Mutating a minibinder against the terminase small subunit

A single tryptophan, the only one in the target sequence, sits in a loop at the binding site on the terminase small subunit. The rest of the site is mostly helical and mixes hydrophobic with charged side chains.

Target sequence: MYLIECANAYLAAVQLEQKEMDYQTAFAVMMVKKQLQSHVEFLQSEEMKLAEKYGEKDEKGNVKWTERGTFPYRDADAAAGYQKERRALGMTQVEDDFTVQHAPVPEKITPMQLEALEKFIVFGGEG

Starting binder: SEEAIMKLIKEVARAIWLIARANEYNEENGDDDDDEDDLEDLVEVVKKALKVLSKKVAKSDDKKAKKLAKKLQKLYDRLVQ

Folding the sequences together gives this model.
Amino acid sequence: MYLIECANAYLAAVQLEQKEMDYQTAFAVMMVKKQLQSHVEFLQSEEMKLAEKYGEKDEKGNVKWTERGTFPYRDADAAAGYQKERRALGMTQVEDDFTVQHAPVPEKITPMQLEALEKFIVFGGEG
Amino acid sequence: SEEAIMKLIKEVARAIWLIARANEYNEENGDDDDDEDDLEDLVEVVKKALKVLSKKVAKSDDKKAKKLAKKLQKLYDRLVQ
Repeated sequence: MYLIECANAYLAAVQLEQKEMDYQTAFAVMMVKKQLQSHVEFLQSEEMKLAEKYGEKDEKGNVKWTERGTFPYRDADAAAGYQKERRALGMTQVEDDFTVQHAPVPEKITPMQLEALEKFIVFGGEG
Repeated sequence: SEEAIMKLIKEVARAIWLIARANEYNEENGDDDDDEDDLEDLVEVVKKALKVLSKKVAKSDDKKAKKLAKKLQKLYDRLVQ
């Protein structure tokens, strides 16, 4: 399992927890977040290091965050370097030893969220 | 407390990072209305969390926390414009 899959599942879990859920679904979502939290924290931390490595700096040495969502690159070579390392980081493998959860199908789940959670939650199955 | 403020800062920073990931994914996959609604809900949750953080740091003497909260607000504003 890749770090990017952990991040996508964590995002889907966070989006679902904003919705009204029965307690079985709420518990499953909580467990997914708990199991993935350390991986997501690592990925977030490493992406920040990449922003520091490749991002344009202001006069105080801080990354210049811009309206493009994260930060400007110093040049095209830095942009290519960031994208390459970020892809390699997201493709880092982690062990698949997590507890698969079971929950009813939520009313408001999107196809993207279903795909992201398919390795972590069995929806609509018998528990 | 200062410990509670730093915990909230970390949680808000992670949620802002998740908004950026959701924006990227929606742009790459061609959004539908339900995916945009879920992103808007997350944006609203973080907006409210930033208001709470702002109030807490205004009552604090912790200059580092005030600076971090200001940086998170600026980052959020850039992401959701």

All structures and binding outcomes here are computed, and none has been tested experimentally.

The binder has 81 residues in three helices. Helix 1 lies against the target's helices, helix 2 reaches target Q18, K19, T110 and Q113, and helix 3 meets the loop carrying target W65. Mutations are always in the binder. Each variant is built on and compared with the reference, meaning the best design so far.

Variant 1. E24K reverses a charge on helix 1, where the glutamate forms a salt bridge with target R86. In our computational screen, it is predicted to weaken binding greatly. The lysine lies against target T70, F71, Y73 and Y82 and hydrogen bonds to Y73, while binder R14 and W17 lose some of their contacts. Replacing attraction to R86 with repulsion probably pushes the helix out of place.

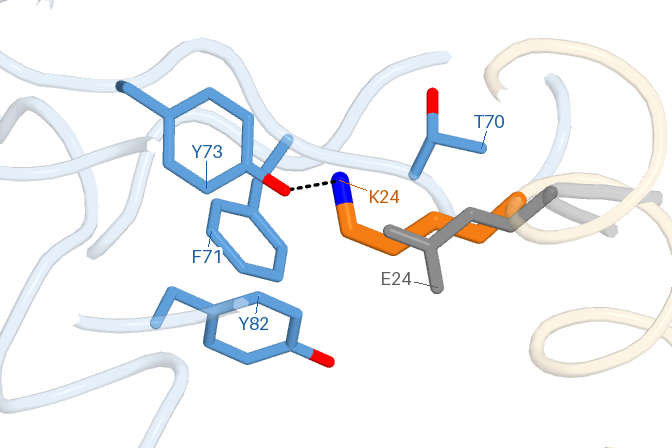
E24K near target T70, F71, Y73 and Y82, with the old binder laid onto the new pose, the old side chain gray, the new one orange and target residues blue. Here and below, any dashes link polar atoms that lie close in one sampled model; some don't hold up in repeat predictions, and the text doesn't count them.

Variant 2. A22V enlarges a helix 1 residue resting on target L11, and D38T removes a helix 2 carboxylate that pairs with target K19 and hydrogen bonds to Q113. Following these mutations, the target is expected to be bound far less well than by the reference. The valine only grazes L11, the threonine rests on target Q15, and binder D35 loses its hydrogen bond to target T110. Lost polar anchoring is a plausible cause, though the valine may contribute.

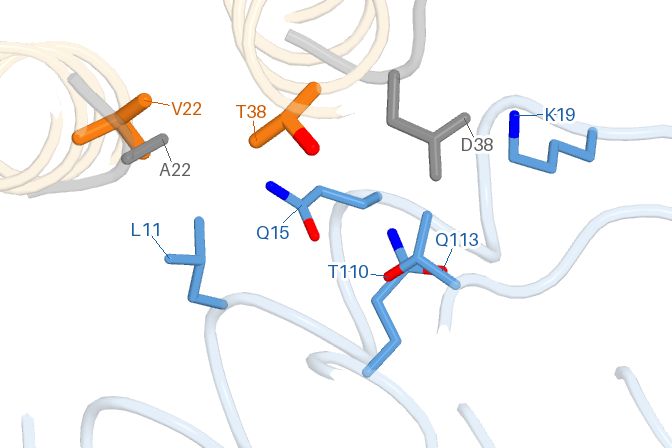
D38T and A22V with target L11, Q15, K19, T110 and Q113.

Variant 3. N26S in helix 1 and K71E in helix 3 replace residues that just brush target M112 and N62, respectively. As far as predicted binding goes, the pair is detrimental. Neither new residue holds a steady contact, and binder Q81 leaves target E67. Such small changes do not clearly explain the result.

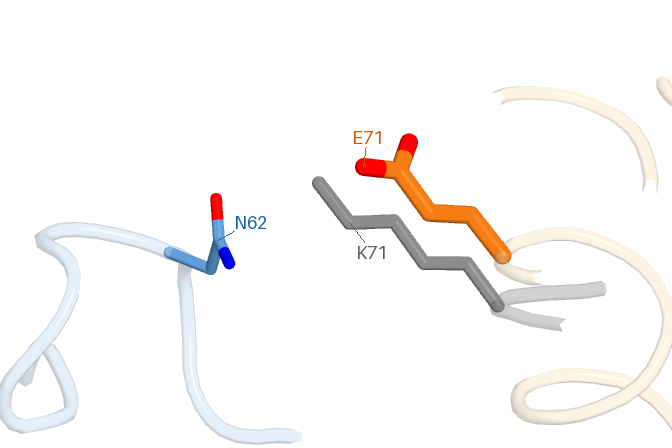
K71E with target N62.

Variant 4. W17Q replaces the helix 1 tryptophan that lies across target V40, L43, Q44 and E47 and hydrogen bonds to E47. The calculation predicts much weaker binding. The variant has no reliable placement on the target. Glutamine can donate a hydrogen bond, but it likely cannot replace the broad ring covering this partly hydrophobic patch.

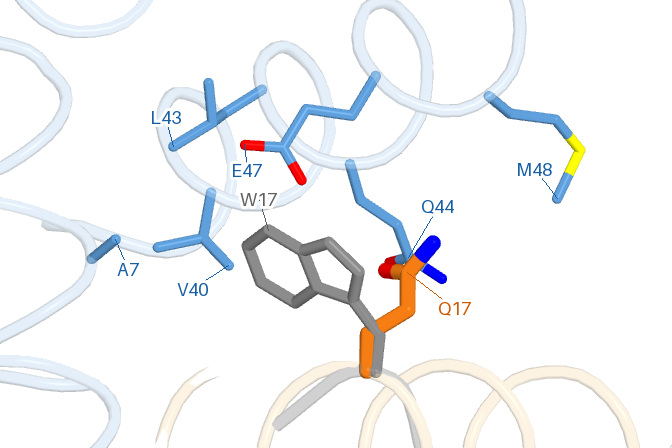
W17Q laid onto the earlier design's pose, with target A7, V40, L43, Q44, E47 and M48.

Variant 5. R78T shortens a helix 3 residue that leans on target T66. With this mutation, the target is expected to be bound about as well as before. Threonine keeps the T66 contact, suggesting that arginine's length and charge add little. Binder Q81 again leaves target E67, this time without evident cost. The reference is unchanged.

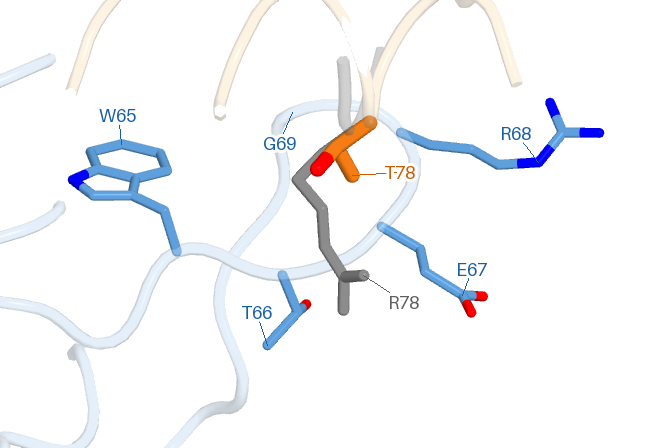
R78T beside target W65, T66, E67, R68 and G69.

Variant 6. R14H alters the helix 1 arginine that lies along target Y10, E41 and Q44 and forms a salt bridge with E41. For modelled binding, the mutation is strongly detrimental. Histidine touches target V40 and hydrogen bonds to Q44, but no longer engages Y10 or E41. The short, polar ring probably covers too little of this surface.

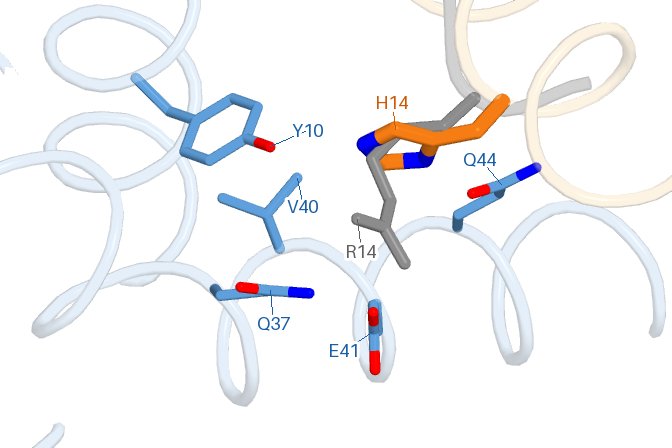
R14H among target Y10, Q37, V40, E41 and Q44.

Variant 7. R14F replaces the same arginine, together with L79T in helix 3, where leucine skims target G69. Our screen predicts essentially unchanged binding. Phenylalanine contacts target Y10, V40, E41 and Q44, while threonine lightly touches R68 and G69. The salt bridge thus appears dispensable when a side chain covers the patch well, although the second mutation complicates that reading. Neither is retained.

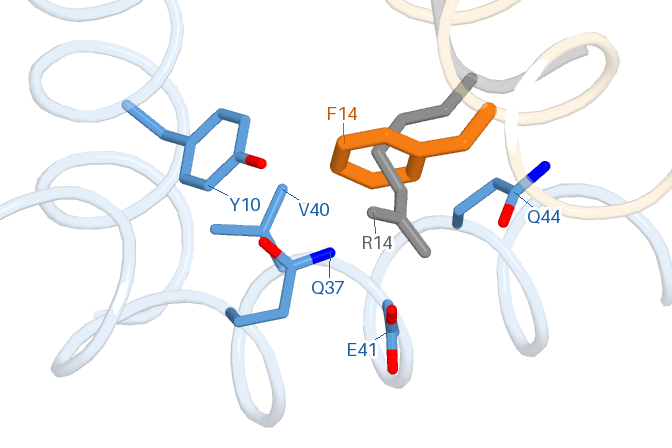
R14F among target Y10, Q37, V40, E41 and Q44.

Variant 8. Y25V shrinks a helix 1 residue resting on target M112, and L79S replaces the leucine near target G69. After both changes, the target should be bound about as well as by the reference, according to the prediction. Valine keeps the M112 contact. The serine's backbone hydrogen bonds to that of target T66, E67 and R68, and binder R78 gains backbone bonds too. These may merely offset the loss of side-chain bulk, and the starting design remains the reference.

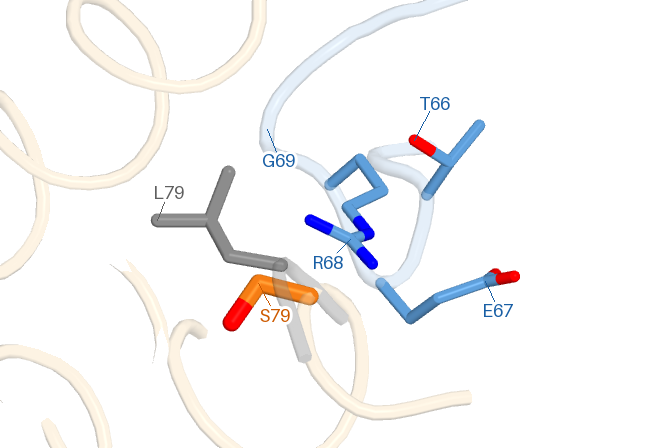
L79S beside target T66, E67, R68 and G69, with the old binder laid onto the new pose.

Variant 9. Y25L and L79I revisit the tyrosine on target M112 and the leucine near target G69. As far as computed binding goes, the pair is beneficial. Leucine 25 contacts both target N8 and M112. Isoleucine 79 settles against target R68 and G69, with a backbone hydrogen bond to R68. These medium-sized hydrophobic side chains probably fit more closely, though neither can be credited alone. Both carry forward into the new reference.

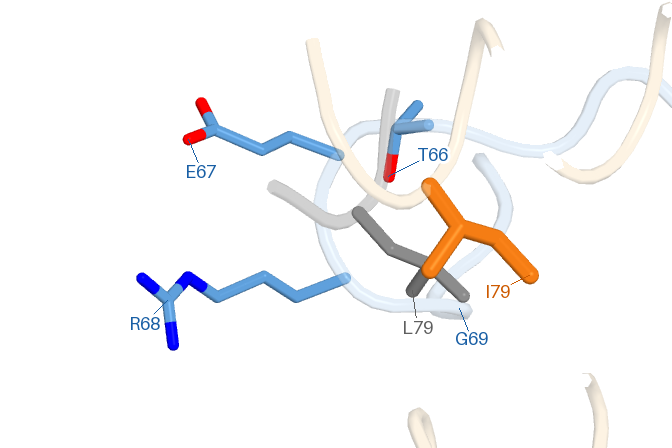
L79I beside target T66, E67, R68 and G69.

Variant 10. R14W and N29T both fall in helix 1. In this reference, the arginine also hydrogen bonds to target Y10 and touches V40, and the asparagine rests on target M112. The screen predicts a large loss of binding. No dependable pose emerges. Tryptophan may be too bulky where phenylalanine fits, but N29T could share the responsibility.

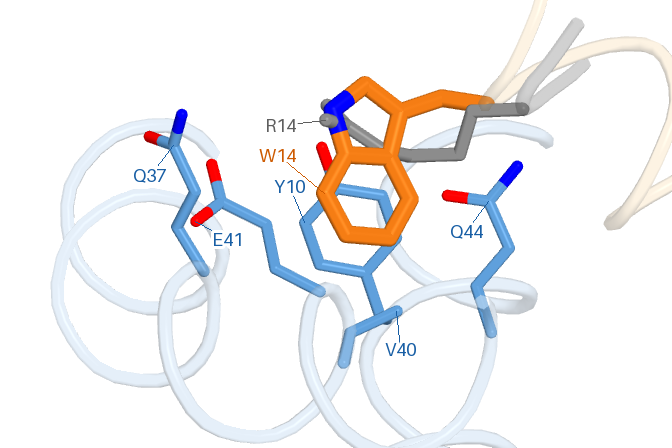
R14W with target Y10, Q37, V40, E41 and Q44.

Variant 11. A20F enlarges a helix 1 residue that skims target R68 and G69. Its neighbor, changed by R21Q, contacts target A7 and sits near the like charge of R86. Following these mutations, the target is expected to be bound far worse than by the reference. Phenylalanine reaches target M48, W65 and G69, while glutamine only grazes I4, L11, E47 and R86. The ring may wedge the surfaces apart, or the long arginine may matter despite its charge.

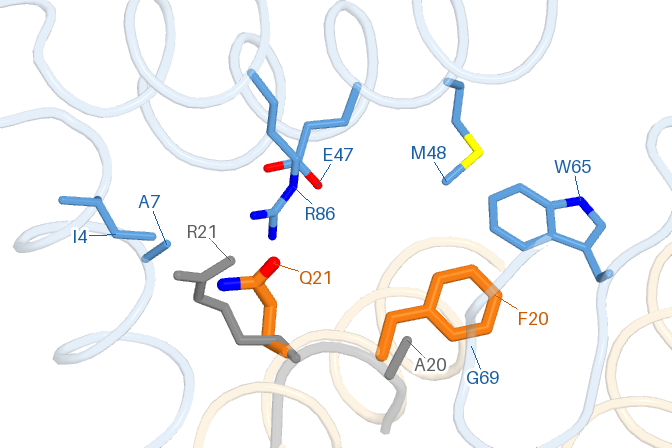
R21Q and A20F with target I4, A7, E47, M48, W65, G69 and R86.

Variant 12. N23W replaces a helix 1 asparagine that touches and hydrogen bonds to target R68. In terms of predicted binding, it is beneficial. The hydrogen bond goes, and tryptophan lies against R68. An aromatic face suits arginine's flat, positive head and aliphatic stem, and probably offers more than an exposed hydrogen bond that competes with water. N23W joins the reference.

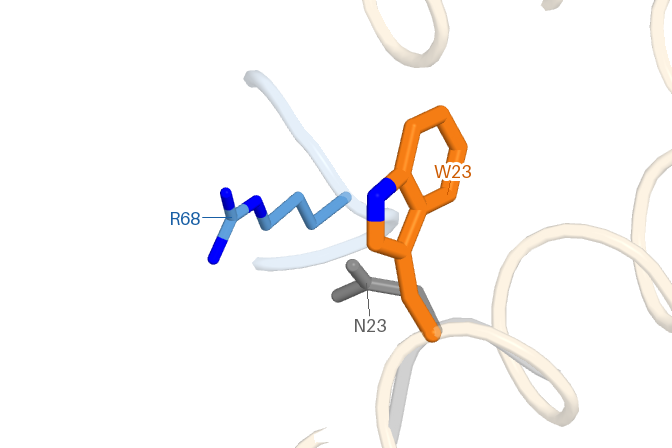
N23W with target R68.

Variant 13. V57A changes a helix 2 residue with no lasting target contact. R78A trims the helix 3 arginine, which now touches target W65 and shares a backbone hydrogen bond with E67. The calculation predicts about the same binding. Alanine 78 keeps both interactions, alanine 57 stays clear of the target, and binder W17 adds a contact with target M48. Position 78 seems to work mainly through its backbone. Neither mutation is kept.

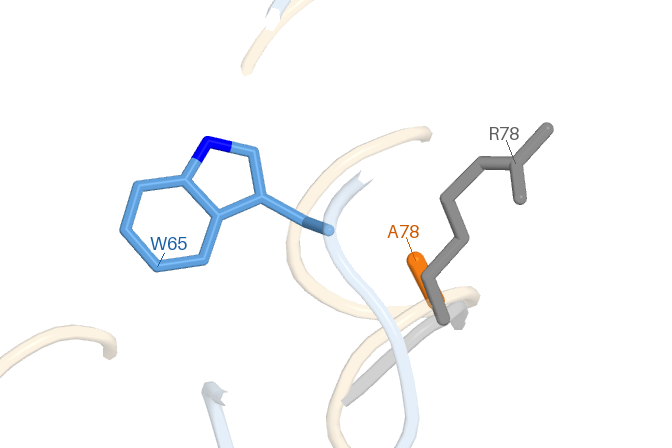
R78A with target W65.

Variant 14. R14Y replaces the arginine spanning target Y10, V40, E41 and Q44, while E27A removes a helix 1 glutamate that brushes target R68. With this pair, the target is expected to be bound much less well. Tyrosine touches target Q37, E41 and Q44 and hydrogen bonds to E41, but misses Y10 and V40. Alanine makes no steady contact. Binder K10 gains a salt bridge to target E41, and binder A13 a backbone hydrogen bond to Q44. The hydroxyl may draw the ring away from Y10, which histidine also misses, though an effect of E27A cannot be excluded.

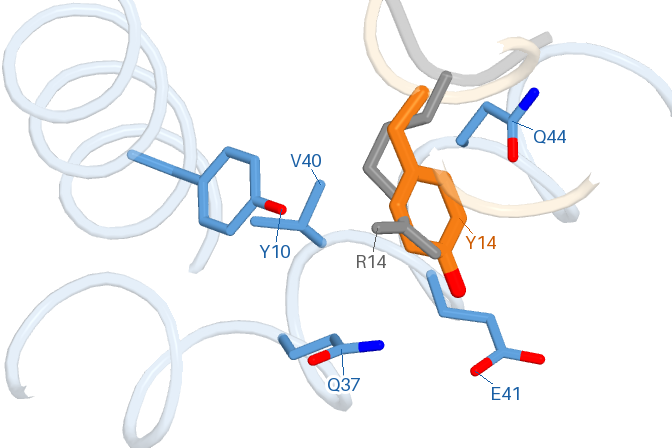
R14Y among target Y10, Q37, V40, E41 and Q44.

Variant 15. K74D reverses the charge of a helix 3 residue with no persistent target contact. For computed binding, it is neutral. Aspartate also stays clear of the target, which likely explains the tolerance. The reference stands.

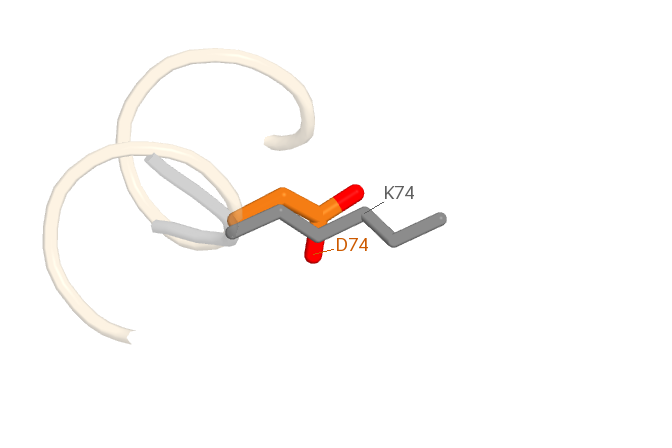
K74D, with no target residue close enough to be drawn.

Variant 16. D37Q removes a charge from helix 2, at a position with no stable target contact. Our screen predicts that binding stays about the same. Glutamine finds no partner either, so this position probably contributes little to the interface. It is not retained.

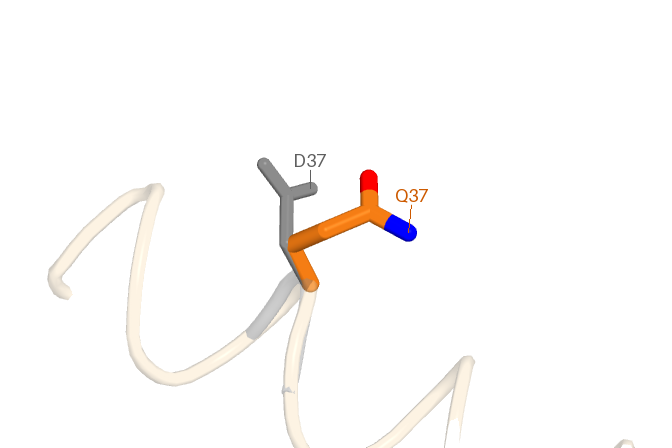
D37Q, with no target residue near enough to be shown.

The best design is variant 12, which carries N23W, Y25L and L79I. It has a confidently modelled interface and is predicted to bind far better than the starting binder.

Final binder: SEEAIMKLIKEVARAIWLIARAWELNEENGDDDDDEDDLEDLVEVVKKALKVLSKKVAKSDDKKAKKLAKKLQKLYDRIVQ

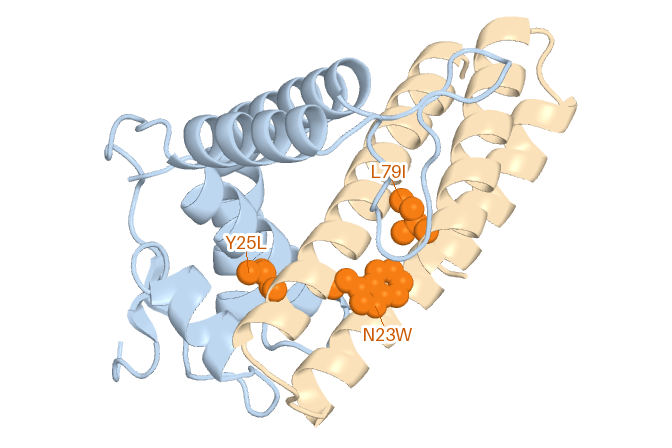
The whole final complex, with the target pale blue, the binder pale orange and side chains that differ from the start as orange spheres.

The predictions favor an interface carried by binder helix 1. Position 17 wants tryptophan over target V40, L43, Q44 and E47. Position 14 wants a side chain that reaches target Y10 while covering E41 and Q44, such as arginine or apparently phenylalanine. Position 24 favors an acid facing target R86, and position 23 a tryptophan against target R68. Leucine 25 on target N8 and M112 and isoleucine 79 on the R68–G69 loop are favored as a pair. Binder L18 on target Y10, L11 and V14 and binder D35 on target T110 persist, but are never mutated.

The predictions argue against glutamine at 17, lysine at 24 and histidine at 14. With less certainty, because the mutations come in pairs, they disfavor tyrosine or tryptophan at 14, enlarging A20 or A22, shortening R21, removing the D38 carboxylate that pairs with target K19, and combining N26S with K71E. Binder positions 37, 57, 74 and 78 tolerate the substitutions tried, with no predicted gain.